# Fitting an antibody Fv to a bacterial phage-related protein

The binder, an antibody Fv, covered a largely helical surface of a bacterial phage-related protein. This surface combined exposed nonpolar side chains, including tryptophans, with clusters of acidic residues and arginines. All effects on binding described here, like the structures behind them, were predicted by computation, not measured.

Target sequence: MKLIQWLGSSRTDVRAFPEDARIDAGWQLELVQRGEDPDDWKPMPTIDPGVREIRIREASGAFRIIYLATFEDRVLVLHAFQKKTQVTPKKDIELASQRLKRWRREI

Starting Fv: VH: QVQLVQSGAEVKKPGSSVKVSCKASGGSKNFRVISWVRQAPGQGLEYLGEVFLKKGYANYNKKFKGRVTITADKSTSTAYMELSSLRSEDTAVYYCARFLYSYLLSDNTDTYWGQGTMVTVSS VL: DVVMTQSPLSLPVTLGQPASISCRSSQSLLDQDGNNALNWFQQRPGQSPRRLIYKASNLDSGVPDRFSGSGSGTDFTLKISRVEAEDVGVYYCMQHTPYLLTFGQGTKLEIK

Structure prediction before any mutation:
């Protein structure tokens, strides 16, 4: 089972989700840790070819978790946020990309 | 009062199925995830699986994969555990419970256990 | 799967004497916040289990302070400073690392 490596504030941001969204996020990330696909996801190739966005819908809103899990031993969580528009905001794409670039330099 | 109330005792024949219910009452907001645990007479506790009541997502102990089905009815705040192809070894008290365990949950709540449901499998 | 191993499985204790129960996991239970995903439960005869300790060392509400938990990573201990008659029962450790729950075999505590 892969370990989660949380980049930047991503863990704190997921923990700040409303409780039902947080439980849902945990379930979906566990699937990814087992090497499975989350129930609802979208590729994010503009960040990196293997990067994906988990899509979570709750009564309180729409939530997103951007991750990379092409490794045998880990899942990188790059960014987590509540979606306010239909399209993922440019700032959220840029933040996830910046965190991945930094992580790669430091390994 | 916050509690988990289970359905009554069952006597079953080998090869049949049993479905146990677990109703969360007195504060159903506190019961987002319900776990199932069993205990054979004179034996230890054994985890079967769990369900997220709101979405019906279920996880299973690999040992019981294919024989156990755990479901939820969100409208009644009720979890169900169905065990198929019953054997005499499945004779046990079946508990539903809520544990303090969440990798991502920050508001760890008290643990609650249902009263248990005796399931007897006899030929 | 995470395997939980308890020692001893049977623990006869003289009333008023200390008791110690060991629990070992096949994997580290330490999370990113520095907490151990390890609980201790007590099951008195004929009753549902009751949580005593959470996060390896935190006493649950209403649990007497003669109970304590210690350890980190893979090795954990439940201690009772002075055993009382009401402490008779079976004690279980339980791990809950990401959506996986496993119990130790149980330790039966008896007064002798």
């Amino acid at each position: 089972m892969k370990l989660i490596q949380w980049l930047g504030s991503s863990r704190t941001d997921v923990r700040a989700f409303p409780e039902d969204a947080r439980i849902d996020a945990g379930w979906q990330l566990e699937l990814v840790q087992r090497g499975e696909d989350p129930d609802d996801w979208k590729p994010m190739p503009t960040i990196d070819p293997g990067v994906r966005e988990i899509r979570i819908r709750e009564a309180s809103g729409a939530f997103r978790i951007i991750y990379l899990a092409t490794f045998e031993d880990r899942v990188l969580v790059l960014h987590a946020f509540q979606k306010k528009t239909q399209v993922t905001p440019k700032k959220d794409i840029e933040l996830a990309s910046q965190r991945l670039k930094r992580w790669r330099r430091e390994i | 009062q916050v509690q988990l109330v289970q359905s009554g005792a069952e006597v079953k024949k080998p090869g049949s199925s049993v479905k146990v219910s677990c109703k969360a009452s007195g504060g159903s907001k506190n019961f987002r995830v319900i776990s199932w645990v069993r205990q054979a007479p004179g034996q230890g506790l054994e985890y079967l699986g769990e369900v997220f009541l709101k979405k019906g997502y279920a996880n299973y102990n690999k040992k019981f994969k294919g024989r156990v089905t755990i479901t939820a009815d969100k409208s009644t705040s009720t979890a169900y555990m169905e065990l198929s192809s019953l054997r005499s070894e499945d004779t046990a008290v079946y508990y539903c419970a809520r544990f303090l365990y969440s990798y991502l949950l920050s508001d760890n709540t008290d643990t609650y256990w249902g009263q248990g449901t005796m399931v007897t499998v006899s030929s | 799967d995470v395997v939980m191993t308890q020692s001893p499985l049977s623990l006869p204790v003289t009333l008023g004497q200390p008791a110690s129960i060991s629990c070992r996991s096949s994997q580290s239970l330490l999370d990113q916040d520095g907490n151990n995903a390890l609980n201790w439960f007590q099951q008195r005869p004929g009753q549902s289990p009751r949580r005593l300790i959470y996060k390896a060392s935190n006493l649950d509400s209403g649990v007497p302070d003669r109970f304590s938990g210690s350890g980190s990573g893979t090795d954990f201990t439940l201690k009772i400073s002075r055993v009382e008659a009401e402490d008779v029962g079976v004690y279980y450790c339980m791990q809950h690392t990401p959506y996986l729950l496993t119990f130790g075999q149980g330790t039966k505590l008896e007064i002798k």

Binder residues are marked VH or VL, and unmarked residues belong to the target. Numbering runs sequentially along each chain and follows no antibody scheme. Each mutant was made from, and compared with, the best design so far, called the template.

## The CDR-H3 tip and the surface around Trp27

The first mutant combined VH Asn59→Asp in CDR-H2 with VH Leu104→Ile in CDR-H3, and it scored far below the starting template. VH Asn59 had rested against Trp27, while VH Leu104 had fitted among Trp6, Val14 and Gly26, its backbone hydrogen-bonded to Arg22. The mutant could not be placed reliably on the target, so its contacts were unknown. A charge beside the tryptophan, or isoleucine's branching close to the backbone, may have spoiled the fit.

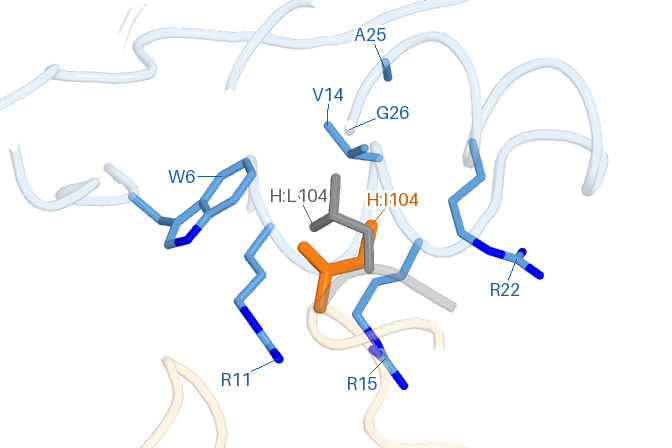
VH Leu104→Ile overlaid on the template's pose, with the old side chain gray, the new one orange, and target residues including Trp6, Val14 and Gly26 blue. In every panel, a dashed line is a polar contact in that particular model; only those that persist from model to model count as bonds in the text.

With VH Phe31→Asn in CDR-H1, VH Phe52→Trp in CDR-H2 and VL Tyr99→Arg in CDR-L3, the Fv was expected to be a stronger binder. VH Asn31 met Glu19 and Ile23, where phenylalanine had found no lasting partner, and VH Trp52 set a larger ring against the same Ile23, Asp24 and Trp27. VL Tyr99 had covered Gly26, Trp27 and Glu30; the arginine lay along Met1, Glu30 and the similarly charged Arg34, hydrogen-bonding to the Glu30 backbone. Together these contacts seemingly outweighed losses that included the salt bridge from VH Arg32 to Asp20. This mutant became the template.

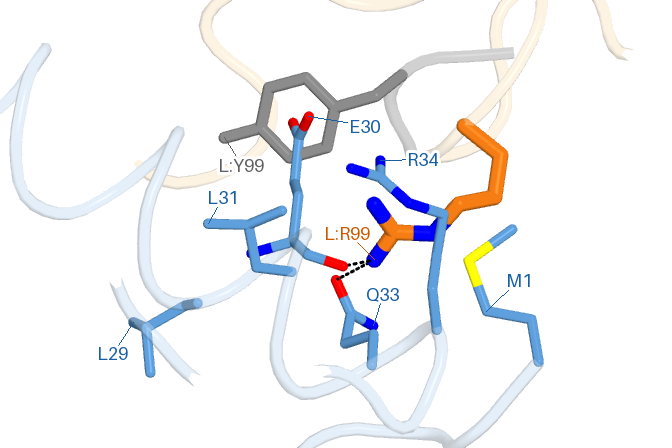
VL Tyr99→Arg among target Met1, Glu30 and Arg34, with the earlier binder overlaid on the mutant's pose.

Pairing VH Asn30→Phe in CDR-H1 with VL Arg99→Asp made binding less likely, by the model. The phenylalanine lost the asparagine's faint contact with Asp20 and Ile23. VL Asp99 only grazed Met1, giving up the arginine's hold on Glu30, although VH Ser102 gained a hydrogen bond to that glutamate. A short acidic side chain was probably a poor neighbor for Glu30.

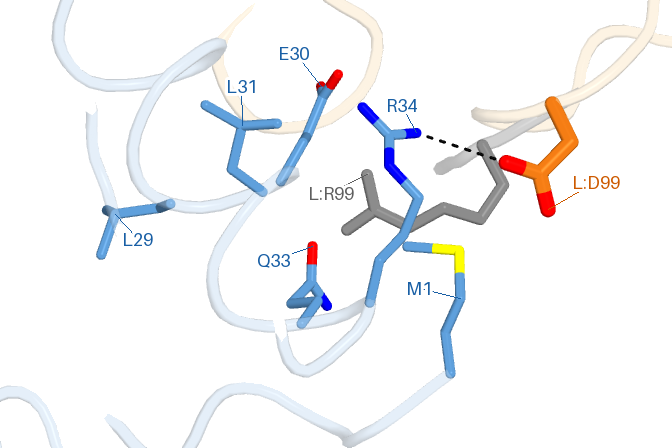
VL Arg99→Asp with target Met1, Glu30 and Arg34.

A mutant carrying VH Glu50→Ile and VH Tyr57→Ile, both in CDR-H2, scored below the template. Both positions still touched Trp27, and VH Ile57 reached Asp39. However, the tyrosine's hydrogen bond to Asp24 disappeared, as did one from VH Lys55 to the backbone of target Arg57. Nonpolar contact alone apparently could not replace a side chain that offered both a ring and a hydroxyl.

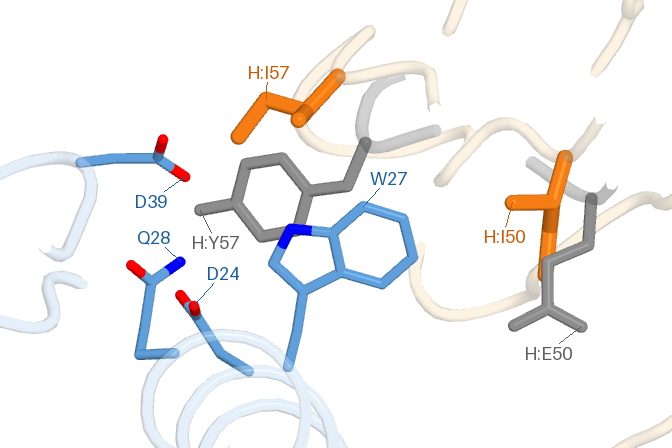
VH Tyr57→Ile and VH Glu50→Ile near target Asp24, Trp27 and Asp39.

## The arginine patch and the CDR-H2 face

VH Ser106→Val in CDR-H3 and VL Gln32→Glu in CDR-L1 together scored above the template. VL Gln32 had hydrogen-bonded to the Ile4 backbone, whereas the glutamate lay against Trp6 and formed a salt bridge with Arg11. VH position 106 merely traded a glancing contact with Arg15 for one with Arg22, but nearby VH Tyr103 gained Ile4, and VH Leu104 gained Val14 and Ala25. Charge pairing, a closer CDR-H3 fit or both may have helped, and both changes were kept.

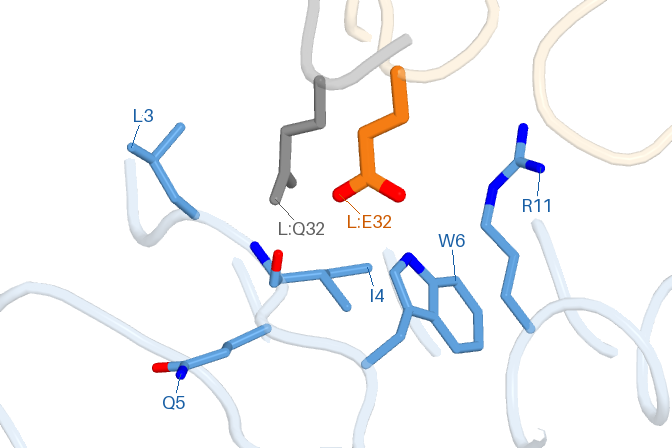
VL Gln32→Glu beside target Ile4, Trp6 and Arg11.

The next mutant, VH Trp52→Phe with VL Pro98→Gln in CDR-L3, was expected to be a weaker binder. The smaller ring retained Ile23, Asp24 and Trp27 but not Asp20, which the tryptophan reached in this template. VL position 98 remained at the fringe, near Met1. Farther away, VH Leu104 lost Trp6 and Val14, and VH Asn31 lost its packing against Glu19, suggesting a looser fit that a new salt bridge from VH Asp107 to Arg15 did not offset.

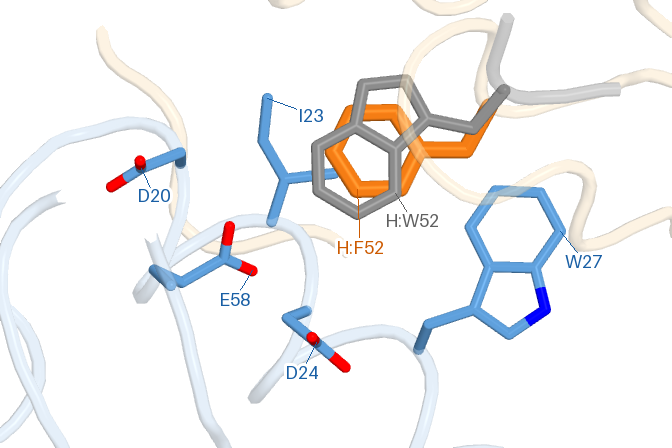
VH Trp52→Phe with target Asp20, Ile23, Asp24 and Trp27.

After VH Ala58→Thr in CDR-H2 and VH Leu105→Phe in CDR-H3, the Fv was more likely to bind, by the model. VH position 58 only brushed Trp27 in either form. The leucine had touched Ile23, but VH Phe105 lay among Arg11, Val14, Arg15 and Arg22. Aromatic rings pair well with arginine's flat, charged end, making this the more plausible contributor, though it was not tested alone. Both changes entered the template.

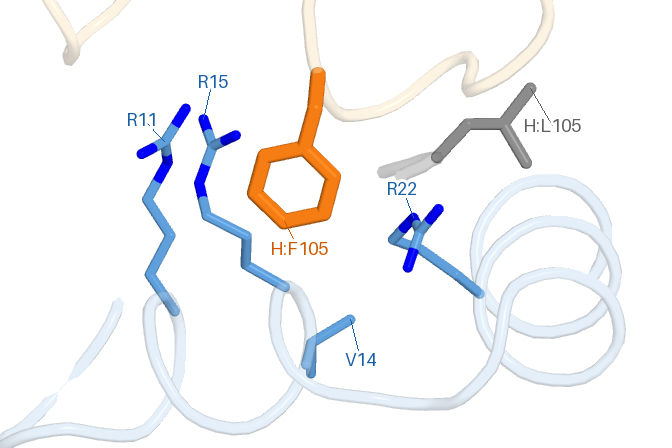
VH Leu105→Phe among target Arg11, Val14, Arg15 and Arg22, with the earlier binder overlaid on the mutant's pose.

Combining VH Tyr57→Val, VH Leu104→Asp and VH Phe105→Gln gave a mutant expected to be a much weaker binder. No dependable bound arrangement emerged for it. In the template, VH Tyr57 hydrogen-bonded to Asp24 and Gln28, VH Phe105 covered the arginine patch, and VH Leu104 sat among Trp6, Ala25, Gly26 and Leu29. Burying a charge in that nonpolar site while removing both aromatic rings was probably costly.

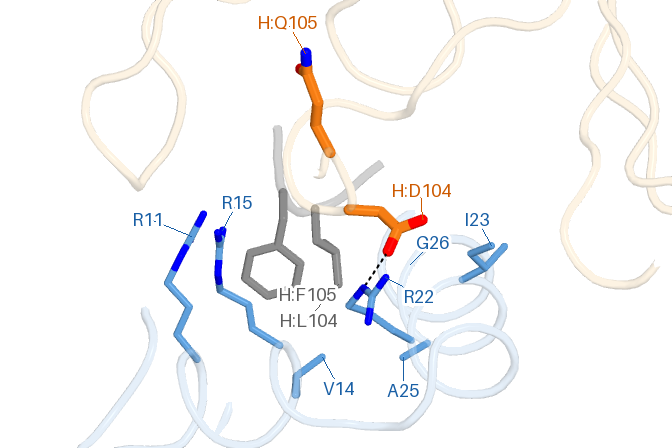
VH Leu104→Asp and VH Phe105→Gln near target Val14, Arg15, Arg22 and Gly26.

## Salt bridges from both chains

A mutant with VH Lys54→Arg in CDR-H2, VH Ser102→Glu in CDR-H3 and VL Asp33→Gln in CDR-L1 scored far below the template. VH Arg54 preserved the lysine's salt bridges to Asp20 and Glu58. VH Glu102 bridged to Arg22, which serine had only skimmed, but also approached the negative Glu19. VL Gln33 still touched Arg11 but lacked the aspartate's bridges to Arg11 and Arg15, and VL Glu32 lost Arg11 too. Uncoupling CDR-L1 from the arginines may have mattered more than the new charge pair.

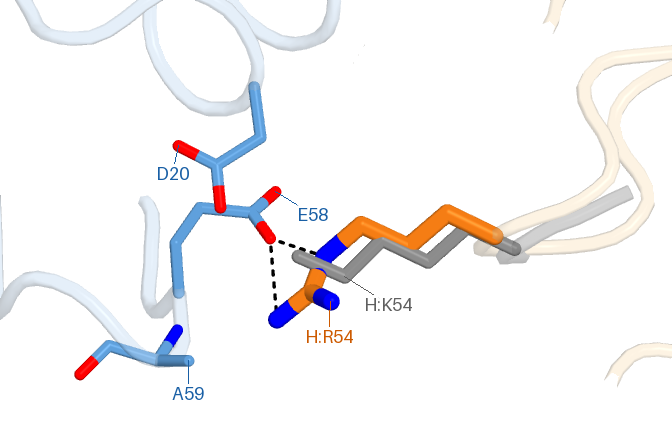
VH Lys54→Arg with target Asp20, Glu58 and Ala59.

By the model, VL Asp33→Arg with VL Arg99→Gly left the Fv much less likely to bind. VL Arg33 put a positive charge beside Arg11 and Arg15, the aspartate's former partners, and the bridge from VL Glu32 again vanished. VL Arg99 had by now been lying on Trp27 and salt-bridging to Glu30, whereas glycine offered only a backbone hydrogen bond to Glu30. Charge complementarity seemed to suffer at both sites.

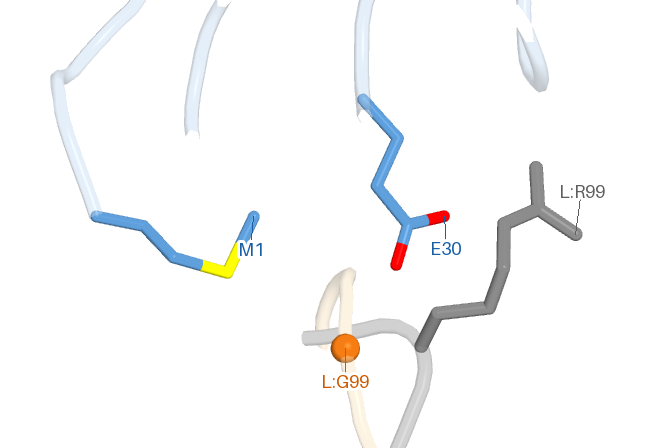
VL Arg99→Gly near target Met1 and Glu30, with the earlier binder overlaid on the mutant's pose.

## CDR-H1, Glu19 and the surrounding loops

Restoring starting residues through VH Asn31→Phe and VH Phe105→Leu produced a mutant that scored far below the template. VH Phe31 lost the asparagine's hydrogen bond to Glu19 and found nothing stable in its place. VH Leu105 touched Trp6 and made a backbone hydrogen bond to Arg22, but no longer covered the arginine patch. The result fitted the earlier gains at these positions without separating their contributions.

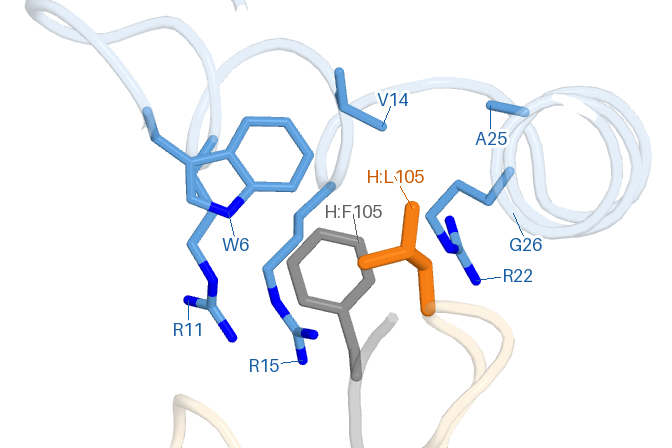
VH Phe105→Leu with target Trp6, Arg11, Val14, Arg15 and Arg22.

When VH Trp52→Phe was paired with VH Ser102→Gly, a much weaker binder was expected. The smaller ring again lost Asp20, and glycine dropped the serine's light contact with Arg22. VH Asn31 shifted its packing from Glu19 to Asp20, and VH Phe105 lost Val14. These modest differences did not fully explain so large a fall; glycine may also have made CDR-H3 too flexible.

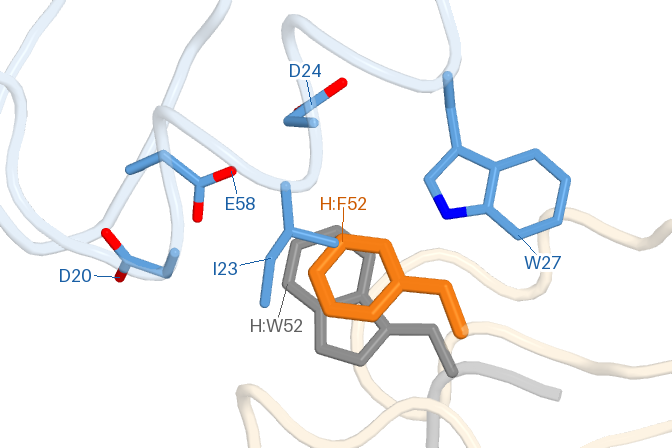
VH Trp52→Phe beside target Asp20, Ile23, Trp27 and Glu58.

The mutant bearing VH Ser28→Asn in CDR-H1 and VH Phe99→Gly in CDR-H3 scored above the template. Neither original residue had engaged the target consistently. The glycine did not either, and VH Asn28 only just reached Glu19, so direct contacts explained little. The loops may instead have resettled: VH Arg32 gained a salt bridge to Glu19, and VH Leu104 gained packing and a backbone hydrogen bond with Glu30 while leaving Ala25. VH Lys54 lost its bridge to Glu58. Both changes were carried forward.

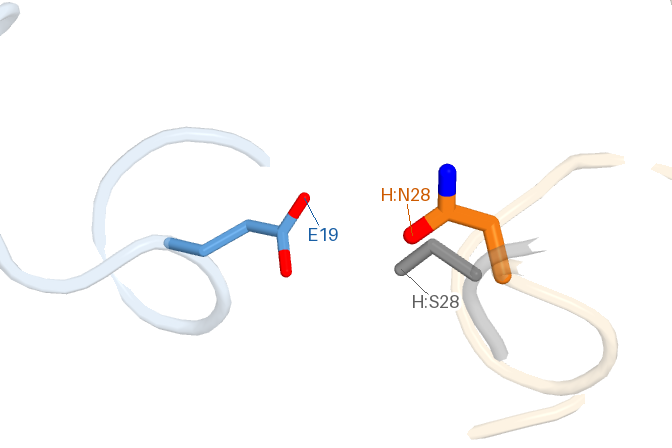
VH Ser28→Asn near target Glu19, with the earlier binder overlaid on the mutant's pose.

With VH Asn31→Ile, VL Leu30→Trp in CDR-L1 and VL Arg99→Met, binding was far less likely, by the model. Isoleucine exchanged hydrogen bonds to Glu19 and Asp20 for contact with Ile23. Methionine lay against Trp27, Glu30 and Leu31 but could not form the arginine's salt bridge, and VL Trp30 lost the leucine's marginal contact with Met1 and Leu3. The links from VH Lys54 to Asp20 and from the VH Tyr57 hydroxyl to Asp24 also broke. Added nonpolar surface appeared a poor substitute for these polar bonds.

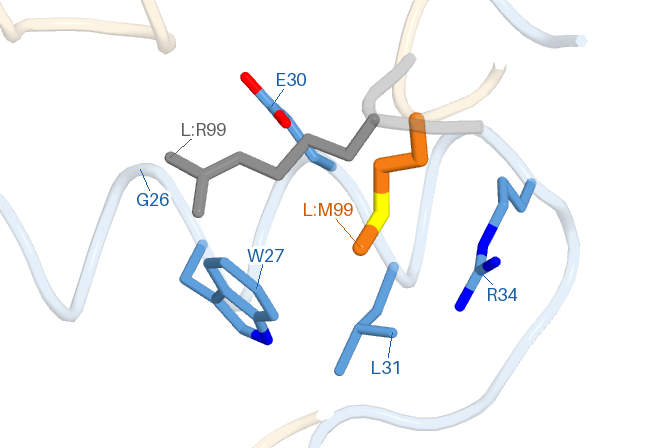
VL Arg99→Met among target Trp27, Glu30 and Leu31.

## The whole interface

The best design was the template that had acquired VH Ser28→Asn and VH Phe99→Gly. It also carried VH Phe31→Asn, VH Phe52→Trp, VH Ala58→Thr, VH Leu105→Phe, VH Ser106→Val, VL Gln32→Glu and VL Tyr99→Arg. It scored far above the starting Fv, and its interface was predicted with confidence.

Final Fv: VH: QVQLVQSGAEVKKPGSSVKVSCKASGGNKNNRVISWVRQAPGQGLEYLGEVWLKKGYTNYNKKFKGRVTITADKSTSTAYMELSSLRSEDTAVYYCARGLYSYLFVDNTDTYWGQGTMVTVSS VL: DVVMTQSPLSLPVTLGQPASISCRSSQSLLDEDGNNALNWFQQRPGQSPRRLIYKASNLDSGVPDRFSGSGSGTDFTLKISRVEAEDVGVYYCMQHTPRLLTFGQGTKLEIK

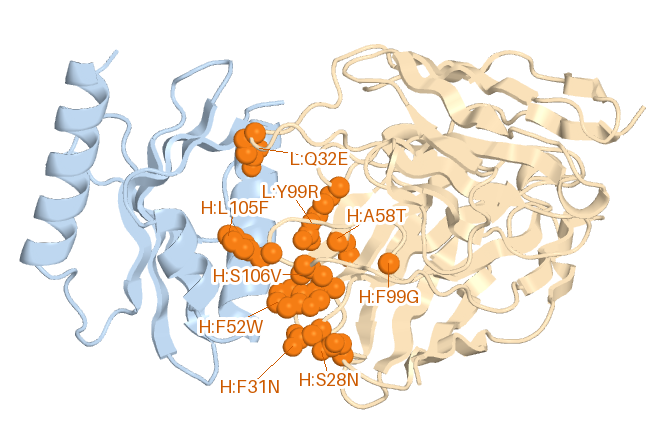
The final complex, with the target pale blue, the binder pale orange, and side chains that differ from the start as orange spheres.

Because changes always came in groups, the preference at each position remained an inference. At the CDR-H3 tip, the predictions favored VH Leu104 in the nonpolar site around Trp6, Gly26 and Leu29, and aromatic VH Phe105 against Val14, Arg15 and Arg22. Over Asp24 and Trp27, they favored the broad ring of VH Trp52 and the hydrogen-bonding VH Tyr57.

Around that core, they favored complementary polar groups: VH Asn31, VH Arg32, VH Lys54 and VH Lys55 toward the acidic cluster of Glu19, Asp20, Asp24 and Glu58, VL Arg99 toward Glu30, and VL Asp33 toward Arg11. VL Glu32 was also retained, although it ended against Ile4 without its salt bridge. The predictions disfavored mutants that shrank the contacting aromatics, made the CDR-H3 tip polar, removed or reversed the charges at VL positions 33 and 99, or traded hydrogen bonds for nonpolar bulk.